Engineer: The target is a MarR family winged helix-turn-helix transcriptional regulator from Aestuariivirga: MDKNQLIFRINRVVRAIEATSGLDELDISARAILSFIGEAETEQRTLNVSDVVKGPGFGTAPTVYSRLAELEKAGWIKCTPDPRDGRAKQVLLTALARRTYAKMSSEAQKLVAAQRA

The starting minibinder is: MSEIDRIVEKMVETLKNGNYVGYLQSSKKVLLYLLMVDGEEKRRVADYAIRRLEDLLRNGKNLSPFIRRAAERMIREIREAKSS

Structure prediction before any mutation:
């Protein structure tokens, strides 16, 4: 396959995966924050709200608070007090978010397998 | 410069500048490309992307811990994709 044709196919694959997830209805910065939280979880790190506020390019503190509220209201994250440090608020993926990322990963694996076959 | 090389450069640029949205968009494409090509092209692009990320880590002054961590994670993911 021509390398330029592969790039265009990859762009379509990325859109298709995102469309099946329900994440395409989120503001793009909210999706980035969600990914940031999820990537930390894959490294067995739990972020607090302050970590997200200080995160890379997510905007002002009020903007980040608004995105986190949007994510929590939509059921993608849960913000809970840390039982061992009451001054910190943990930001965790919900079961819905984890299932959604698992579905996206499965769809990506199918599309990669189809390309390689 | 090939289109995939331009995407790799975009990935490094957006990470360096703390543009996490742009980084996620470009890095996802780099990883998918590596999983879909084989042979010399896979090795070339993987090695190129790793070198550019290592250059960022070496030459970047005052990189935030988040940017450093993301670059290190991406290097690991590229190595895994290279081996697959």
């Amino acid at each position: 396959m021509d390398k330029n044709q592969l790039i265009f196919r990859i762009n379509r694959v990325v859109r298709a995966i995102e469309a099946t997830s329900g994440l395409d209805e989120l503001d793009i910065s909210a999706r980035a924050i969600l990914s940031f939280i999820g990537e930390a979880e894959t490294e067995q790190r739990t972020l607090n709200v302050s970590d997200v506020v200080k995160g890379p390019g997510f905007g002002t503190a009020p903007t980040v608070y608004s995105r986190l509220a949007e994510l929590e209201k939509a059921g993608w994250i849960k913000c809970t007090p840390d039982p061992r440090d009451g001054r910190a608020k943990q930001v965790l993926l919900t079961a819905l978010a984890r299932r959604t990322y698992a579905k996206m990963s499965s769809e990506a694996q199918k599309l990669v397998a189809a390309q390689r076959a | 410069m090939s289109e995939i090389d331009r995407i790799v450069e975009k990935m490094v640029e957006t990470l360096k500048n703390g543009n996490y949205v742009g980084y996620l968009q470009s890095s996802k494409k780099v990883l998918l490309y590596l999983l879909m090509v084989d042979g010399e092209e896979k090795r070339r692009v993987a090695d190129y992307a790793i070198r550019r990320l290592e250059d960022l880590l070496r030459n970047g002054k005052n990189l935030s811990p988040f940017i450093r961590r993301a670059a290190e994670r991406m290097i690991r993911e590229i190595r895994e994709a290279k081996s697959s």

How does it sit?

Analyst: All structures and binding changes here are computed predictions, not observations. The binder's helix 2 lies against target Ile10, Ala32, Phe36 and Val112. Helix 1 touches target Ile7, while helix 4 pairs arginines with target Glu39 and Glu43.

Engineer: Binder Gly18 hydrogen-bonds to target Gly57, backbone to backbone, and binder Lys29 contacts target Ile10 and Asn11. Would G18S with K29I be expected to bind less well than the start?

Analyst: No, better binding is predicted, and this mutant becomes the reference. Ser18 keeps the backbone bond and adds contact with target Pro56, which may help. Ile29 only grazes the target. Neither mutation can be credited alone.

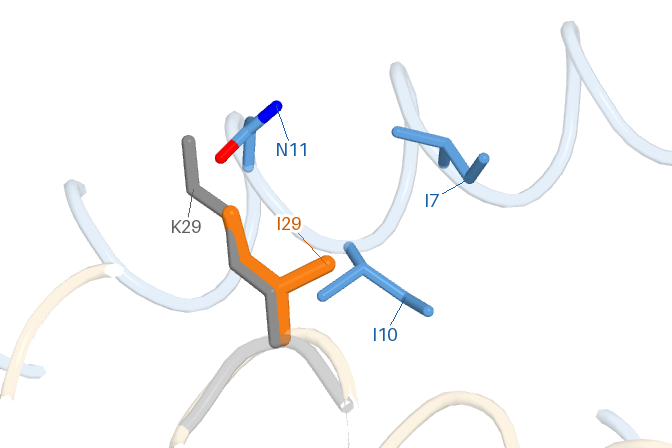
K29I beside target Ile7, Ile10 and Asn11, with the old side chain gray, the new orange and target residues blue. Each close-up shows one of several predicted models, with close polar atoms joined by dashes; the text counts only contacts that most of the models share.

Engineer: Binder Leu35 and Met36 touch target Val112, with the methionine also reaching Leu6, Ile10 and Leu111. Does L35V with M36W render the binder less effective?

Analyst: Yes, less effective in the prediction. Trp36 adds target Arg9 and Arg116 but loses Leu111. Flexible methionine may fit this patch better than a rigid ring.

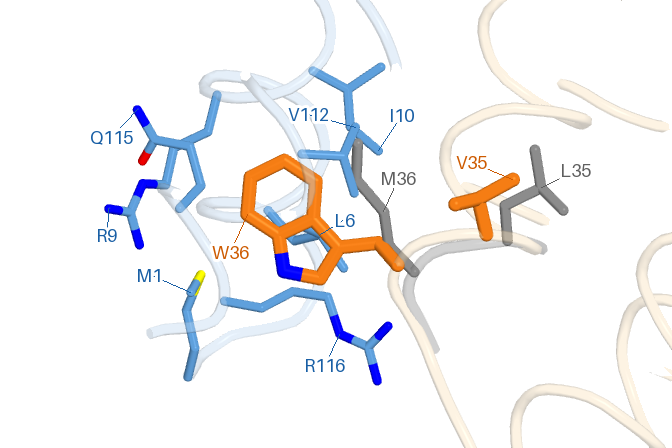
M36W and L35V near target Leu6, Arg9, Ile10, Val112 and Arg116.

Engineer: Binder Leu24 rests on target Ala32 and Ser35, and binder Arg73 salt-bridges target Glu39 and Glu43. Does binding survive L24Y with R73H intact?

Analyst: No, it is predicted to weaken. Tyr24 gains a hydrogen bond to target Glu18, but the mostly neutral His73 loses both salt bridges, perhaps outweighing that gain.

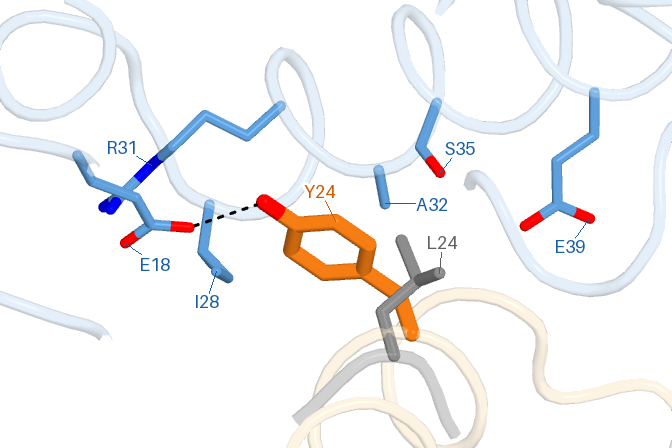
L24Y among target Glu18, Ile28, Arg31, Ala32 and Ser35.

Engineer: Binder Tyr20 nestles against target Phe36, Pro56 and Phe58 and hydrogen-bonds to Glu39. Binder Lys28 salt-bridges target Glu18. Is Y20F with K28L likely to be harmful?

Analyst: Yes, it is expected to be very harmful. Phe20 keeps the ring contacts and Leu28 touches target Val14, but both polar links vanish, which probably matters.

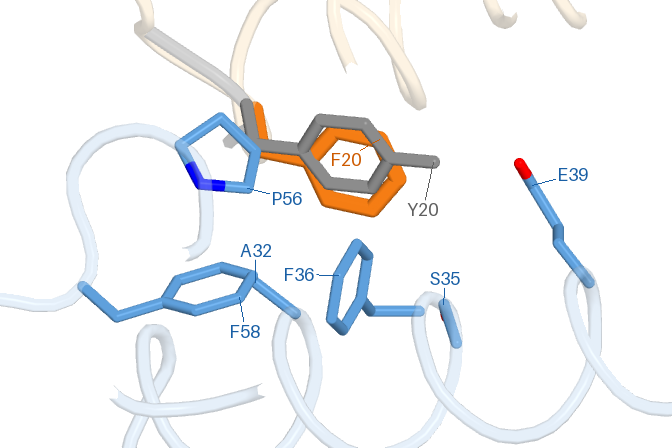
Y20F beside target Ala32, Phe36, Glu39, Pro56 and Phe58.

Engineer: Suppose Y20F comes with L35M, replacing the leucine on target Val112. Would that mutant be expected to bind less well than the reference?

Analyst: Yes, much weaker binding is predicted. Met35 retains that contact, while Phe20 again lacks the bond to target Glu39. This implicates the hydroxyl, though neither mutant isolates it.

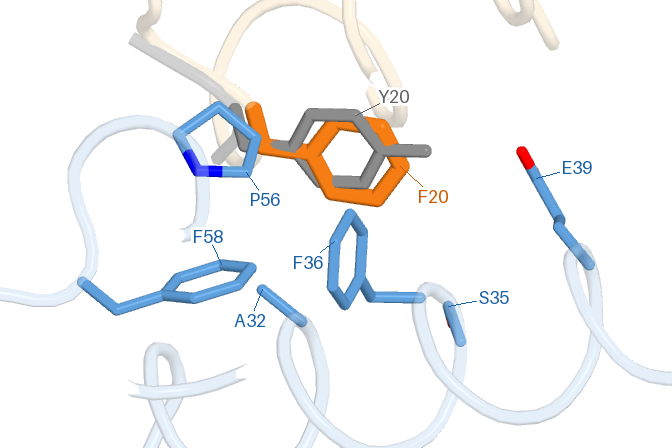
Y20F near target Phe36, Glu39, Pro56 and Phe58.

Engineer: Binder Ile29 grazes target Ile7, Ile10 and Asn11, and binder Ser84 brushes target Arg116. Does I29N with S84D make the binder less effective?

Analyst: Yes, far less effective as modelled. Asn29 hydrogen-bonds to target Asn11, and Asp84 makes a backbone hydrogen bond with target Arg116. However, binder Tyr33 loses target Ile10, so asparagine may unsettle the nonpolar packing.

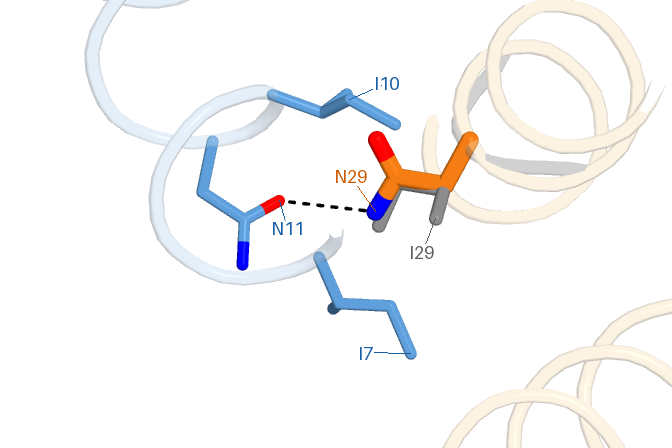
I29N beside target Ile7, Ile10 and Asn11.

Engineer: Binder Lys10 has no lasting target contact, while binder Phe66 touches target Phe36, Asp51, Lys54 and Gly55. Does binding survive K10A with F66D?

Analyst: Yes, and it is predicted to improve, so both mutations join the reference. Asp66 lies against target Phe36 and Pro56. Its charge may suit nearby target Arg45 and Lys54, and alanine favors helices, but the contacts don't settle the cause.

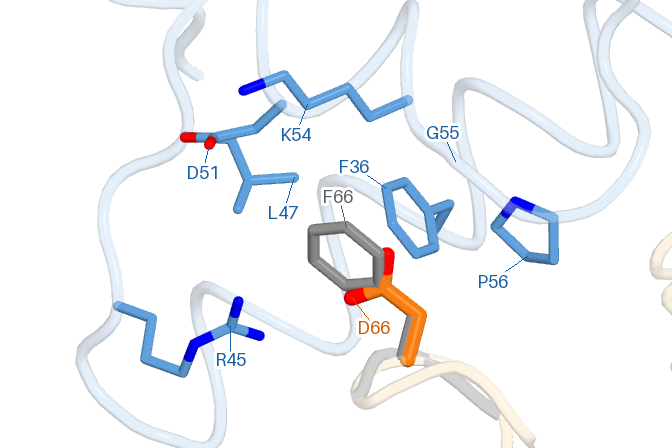
F66D among target Phe36, Arg45, Asp51, Lys54 and Pro56.

Engineer: Binder Ser18 holds target Pro56 and Gly57, and binder Asp66 has the contacts just described. Is S18W with D66E likely to do harm?

Analyst: Yes, considerable harm is predicted. Trp18 touches target Gly55 and Pro56 but loses the backbone bond, and Glu66 only skims target Phe36. Larger residues may fit poorly against this target loop.

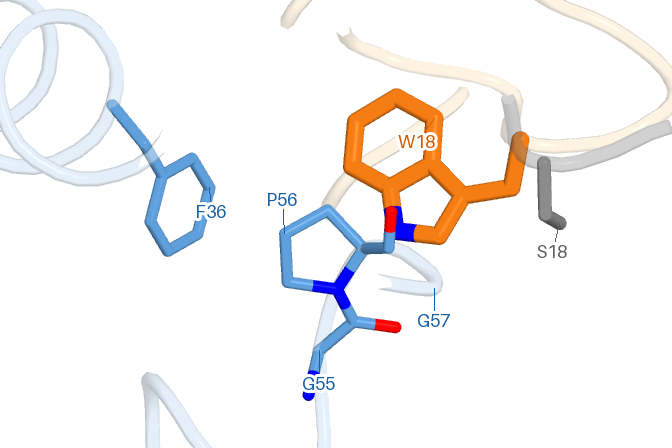
S18W beside target Phe36, Gly55, Pro56 and Gly57.

Engineer: Binder Ile67 touches target Pro56, and binder Arg69 lies against target Arg45 despite their like charges. Is I67L with R69Y expected to bind less well?

Analyst: Yes, far weaker binding is predicted. Leu67 keeps its contact and Tyr69 hydrogen-bonds to target Glu43, but binder Ser18 loses target Pro56 and Gly57. That indirect loss may be the cost.

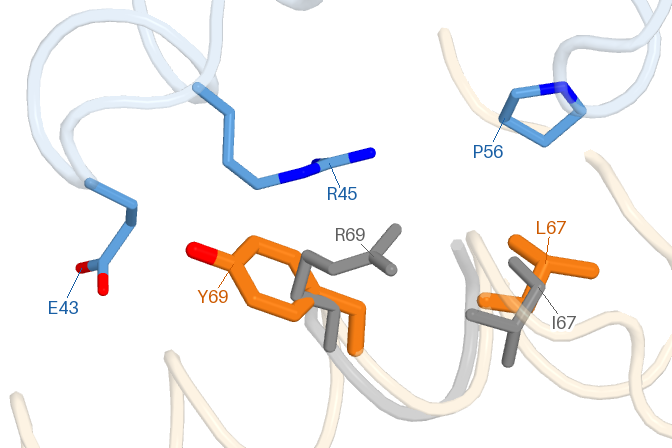
R69Y and I67L near target Glu43, Arg45 and Pro56.

Engineer: Binder Leu35 contacts target Val112 and Arg116, and binder Ser84 brushes the latter. Does L35Y with S84Y render the binder less effective?

Analyst: No, it is predicted to be about equally effective, and the reference stays. Tyr35 preserves leucine's contacts, and Tyr84 leans on the same two residues, apparently adding little.

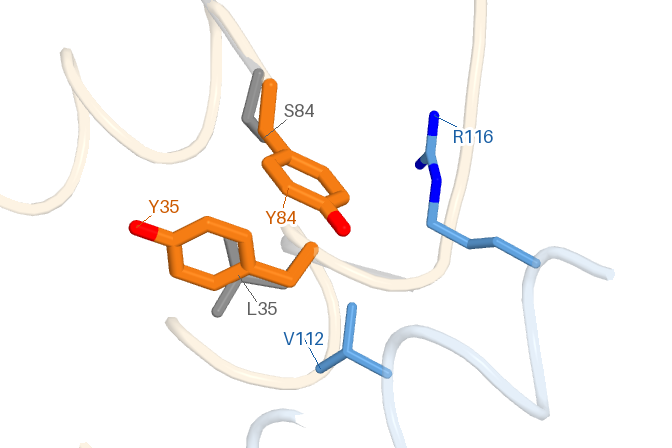
L35Y and S84Y beside target Val112 and Arg116.

Engineer: Binder Val21 lightly touches target Ile28, Ser29 and Ala32. Does binding stay intact under V21M with R73H, which replaces the salt-bridging arginine?

Analyst: No, computed binding weakens. Met21 sits more snugly on all three, but His73 offers only a hydrogen bond to target Glu39. The lost salt bridges are again the likely cause.

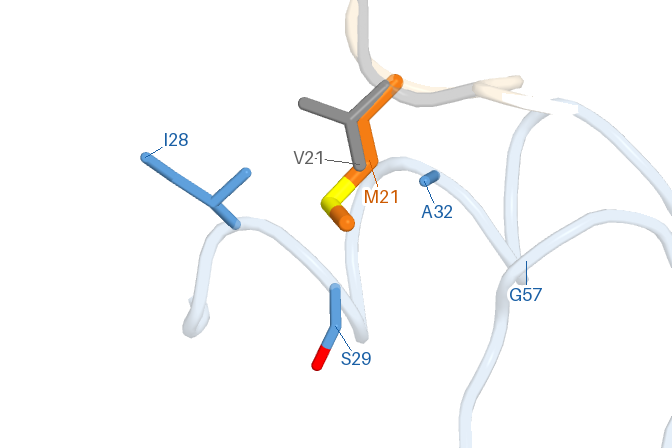
V21M near target Ile28, Ser29 and Ala32.

Engineer: Binder Asp38 and Glu41 salt-bridge target Arg116 and Lys3, respectively. Is D38M with E41K likely to be harmful?

Analyst: Yes, severely, according to the prediction, which cannot place this mutant reliably. Removing both acids and putting lysine near a target lysine plausibly spoils the charge match.

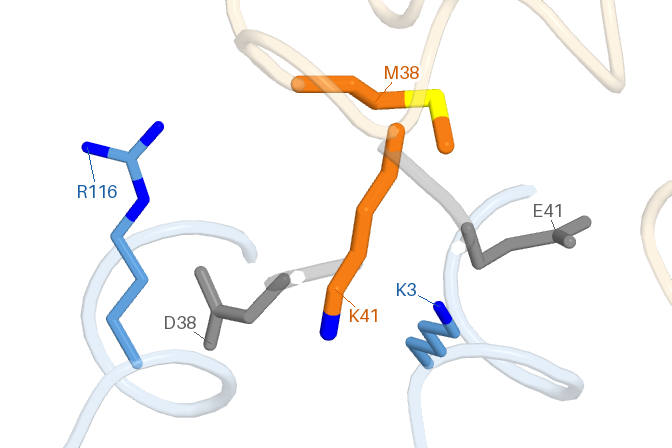
E41K and D38M with target Lys3 and Arg116.

Engineer: Binder Tyr20 sits against target Phe36, Pro56 and Phe58, and binder Val21 skims the target around Ala32. Would Y20W with V21Q be expected to bind less well?

Analyst: Yes, weaker binding is predicted. Trp20 keeps those contacts and adds others, including a hydrogen bond to target Ser35, while Gln21 hardly engages. The contacts don't explain the decline.

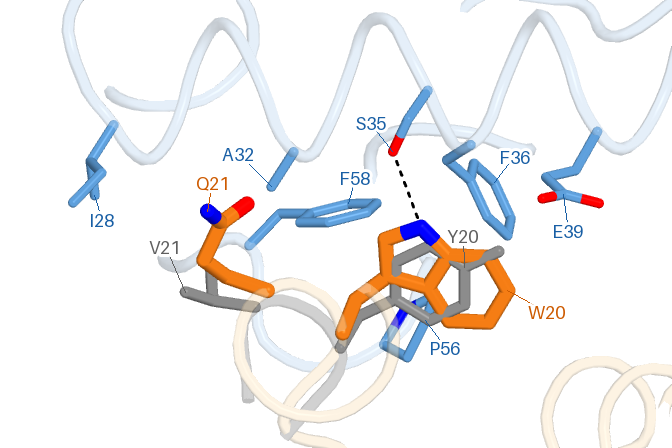
Y20W and V21Q among target Ile28, Ala32, Ser35, Phe36 and Phe58.

Engineer: Y20V with D38G replaces that same ring and the acid paired with target Arg116. Is the binder less effective?

Analyst: Yes, far less effective as computed, with no trustworthy placement. Valine probably cannot fill the ring's space, and glycine cannot form a salt bridge.

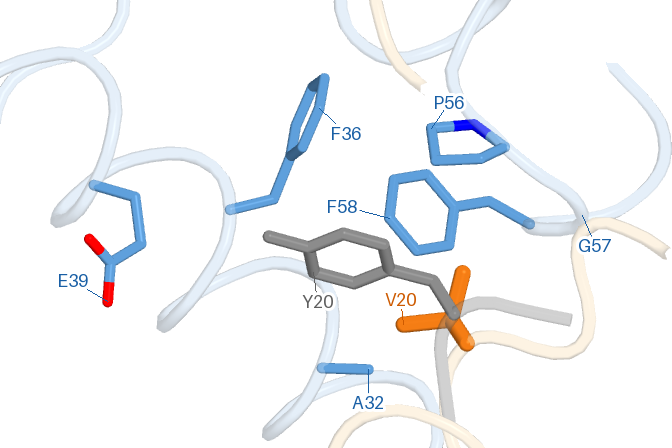
Y20V laid onto the earlier design's pose, near target Phe36, Pro56 and Phe58.

Engineer: Binder Leu24 meets target Ala32 and Ser35, and binder Arg73 meets target Glu39 and Glu43. Does binding survive L24P with R73M?

Analyst: No, it is predicted to weaken sharply, and the binder's position is uncertain. Proline likely disrupts helix 2, while methionine has no charge to offer the glutamates.

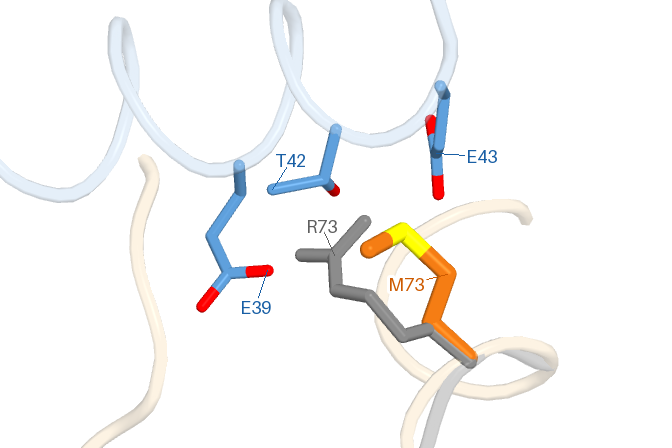
R73M laid onto the earlier design's pose, near target Glu39, Thr42 and Glu43.

Engineer: I67A with R69Q changes the residues resting on target Pro56 and Arg45. Is that likely to hurt?

Analyst: Yes, a large loss is expected. Gln69 hydrogen-bonds to target Arg45, but binder Ala67 and Ser18 both lose target Pro56. Uncovering that proline may outweigh any relief of repulsion.

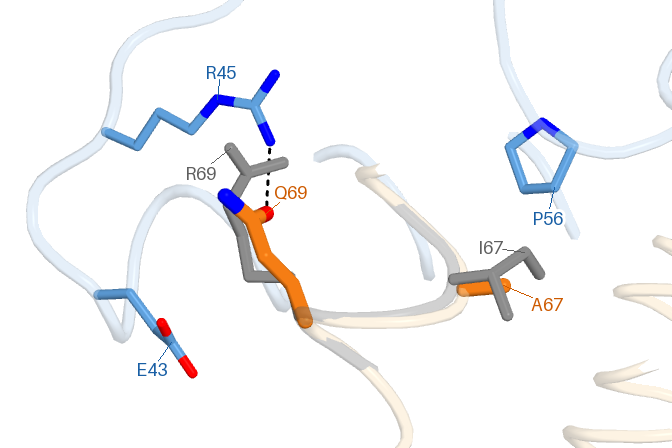
R69Q and I67A near target Glu43, Arg45 and Pro56.

Engineer: R69D with R73Y replaces the arginines facing target Arg45 and the two glutamates. Would this mutant be expected to bind less well than the reference?

Analyst: Yes, its predicted binding is much weaker. Asp69 finds no stable partner, Tyr73 just brushes target Glu43, and binder Ser18 releases the target loop. Losing both that hold and the salt bridges probably contributes.

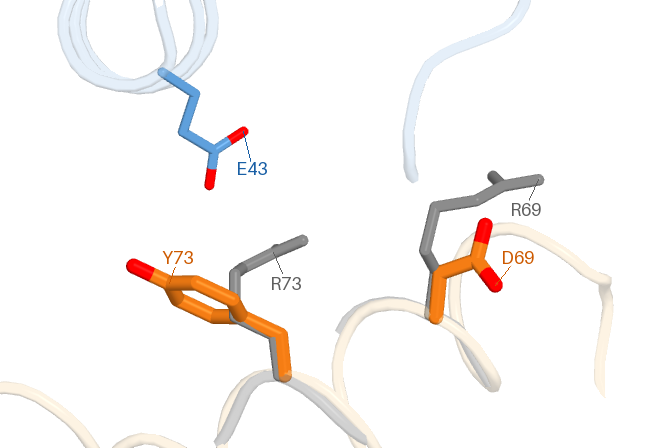
R73Y and R69D near target Glu43, with the old binder laid onto the new pose.

Engineer: Which design comes out best?

Analyst: The one carrying K10A, G18S, K29I and F66D, predicted to bind far better than the start: MSEIDRIVEAMVETLKNSNYVGYLQSSKIVLLYLLMVDGEEKRRVADYAIRRLEDLLRNGKNLSPDIRRAAERMIREIREAKSS

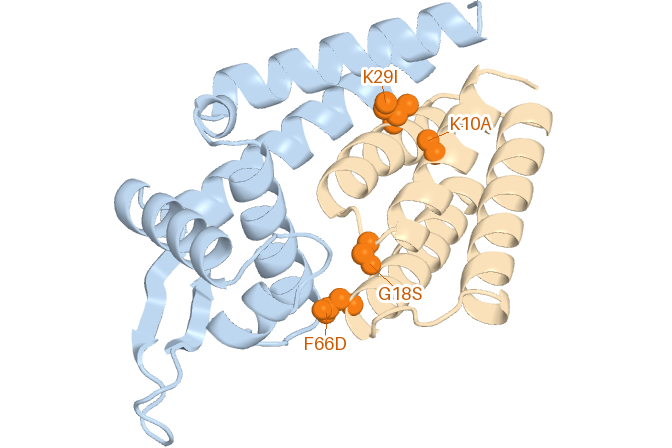
The final complex, with the target pale blue, the binder pale orange and side chains that differ from the start as orange spheres.

Engineer: What does this target want from a binder?

Analyst: The mutations come in pairs, so individual preferences are inferred. The predictions favor a largely nonpolar helix 2 face, with binder Ile29, Leu32, Tyr33 and Met36 around target Ile10, binder Leu24 on target Ala32, and binder Tyr20 against target Phe36 and Phe58. Around target Pro56, they favor the binder's compact Ser18 and Asp66 and branched Ile67.

They also favor complementary charges: binder Lys28, Asp38 and Glu41 opposite target Glu18, Arg116 and Lys3, and binder Arg73 opposite target Glu39 and Glu43. Binder positions 35 and 84 tolerate tyrosine. The predictions argue against removing those salt bridges, replacing binder Tyr20 or Arg69, crowding the target loop or putting proline within helix 2.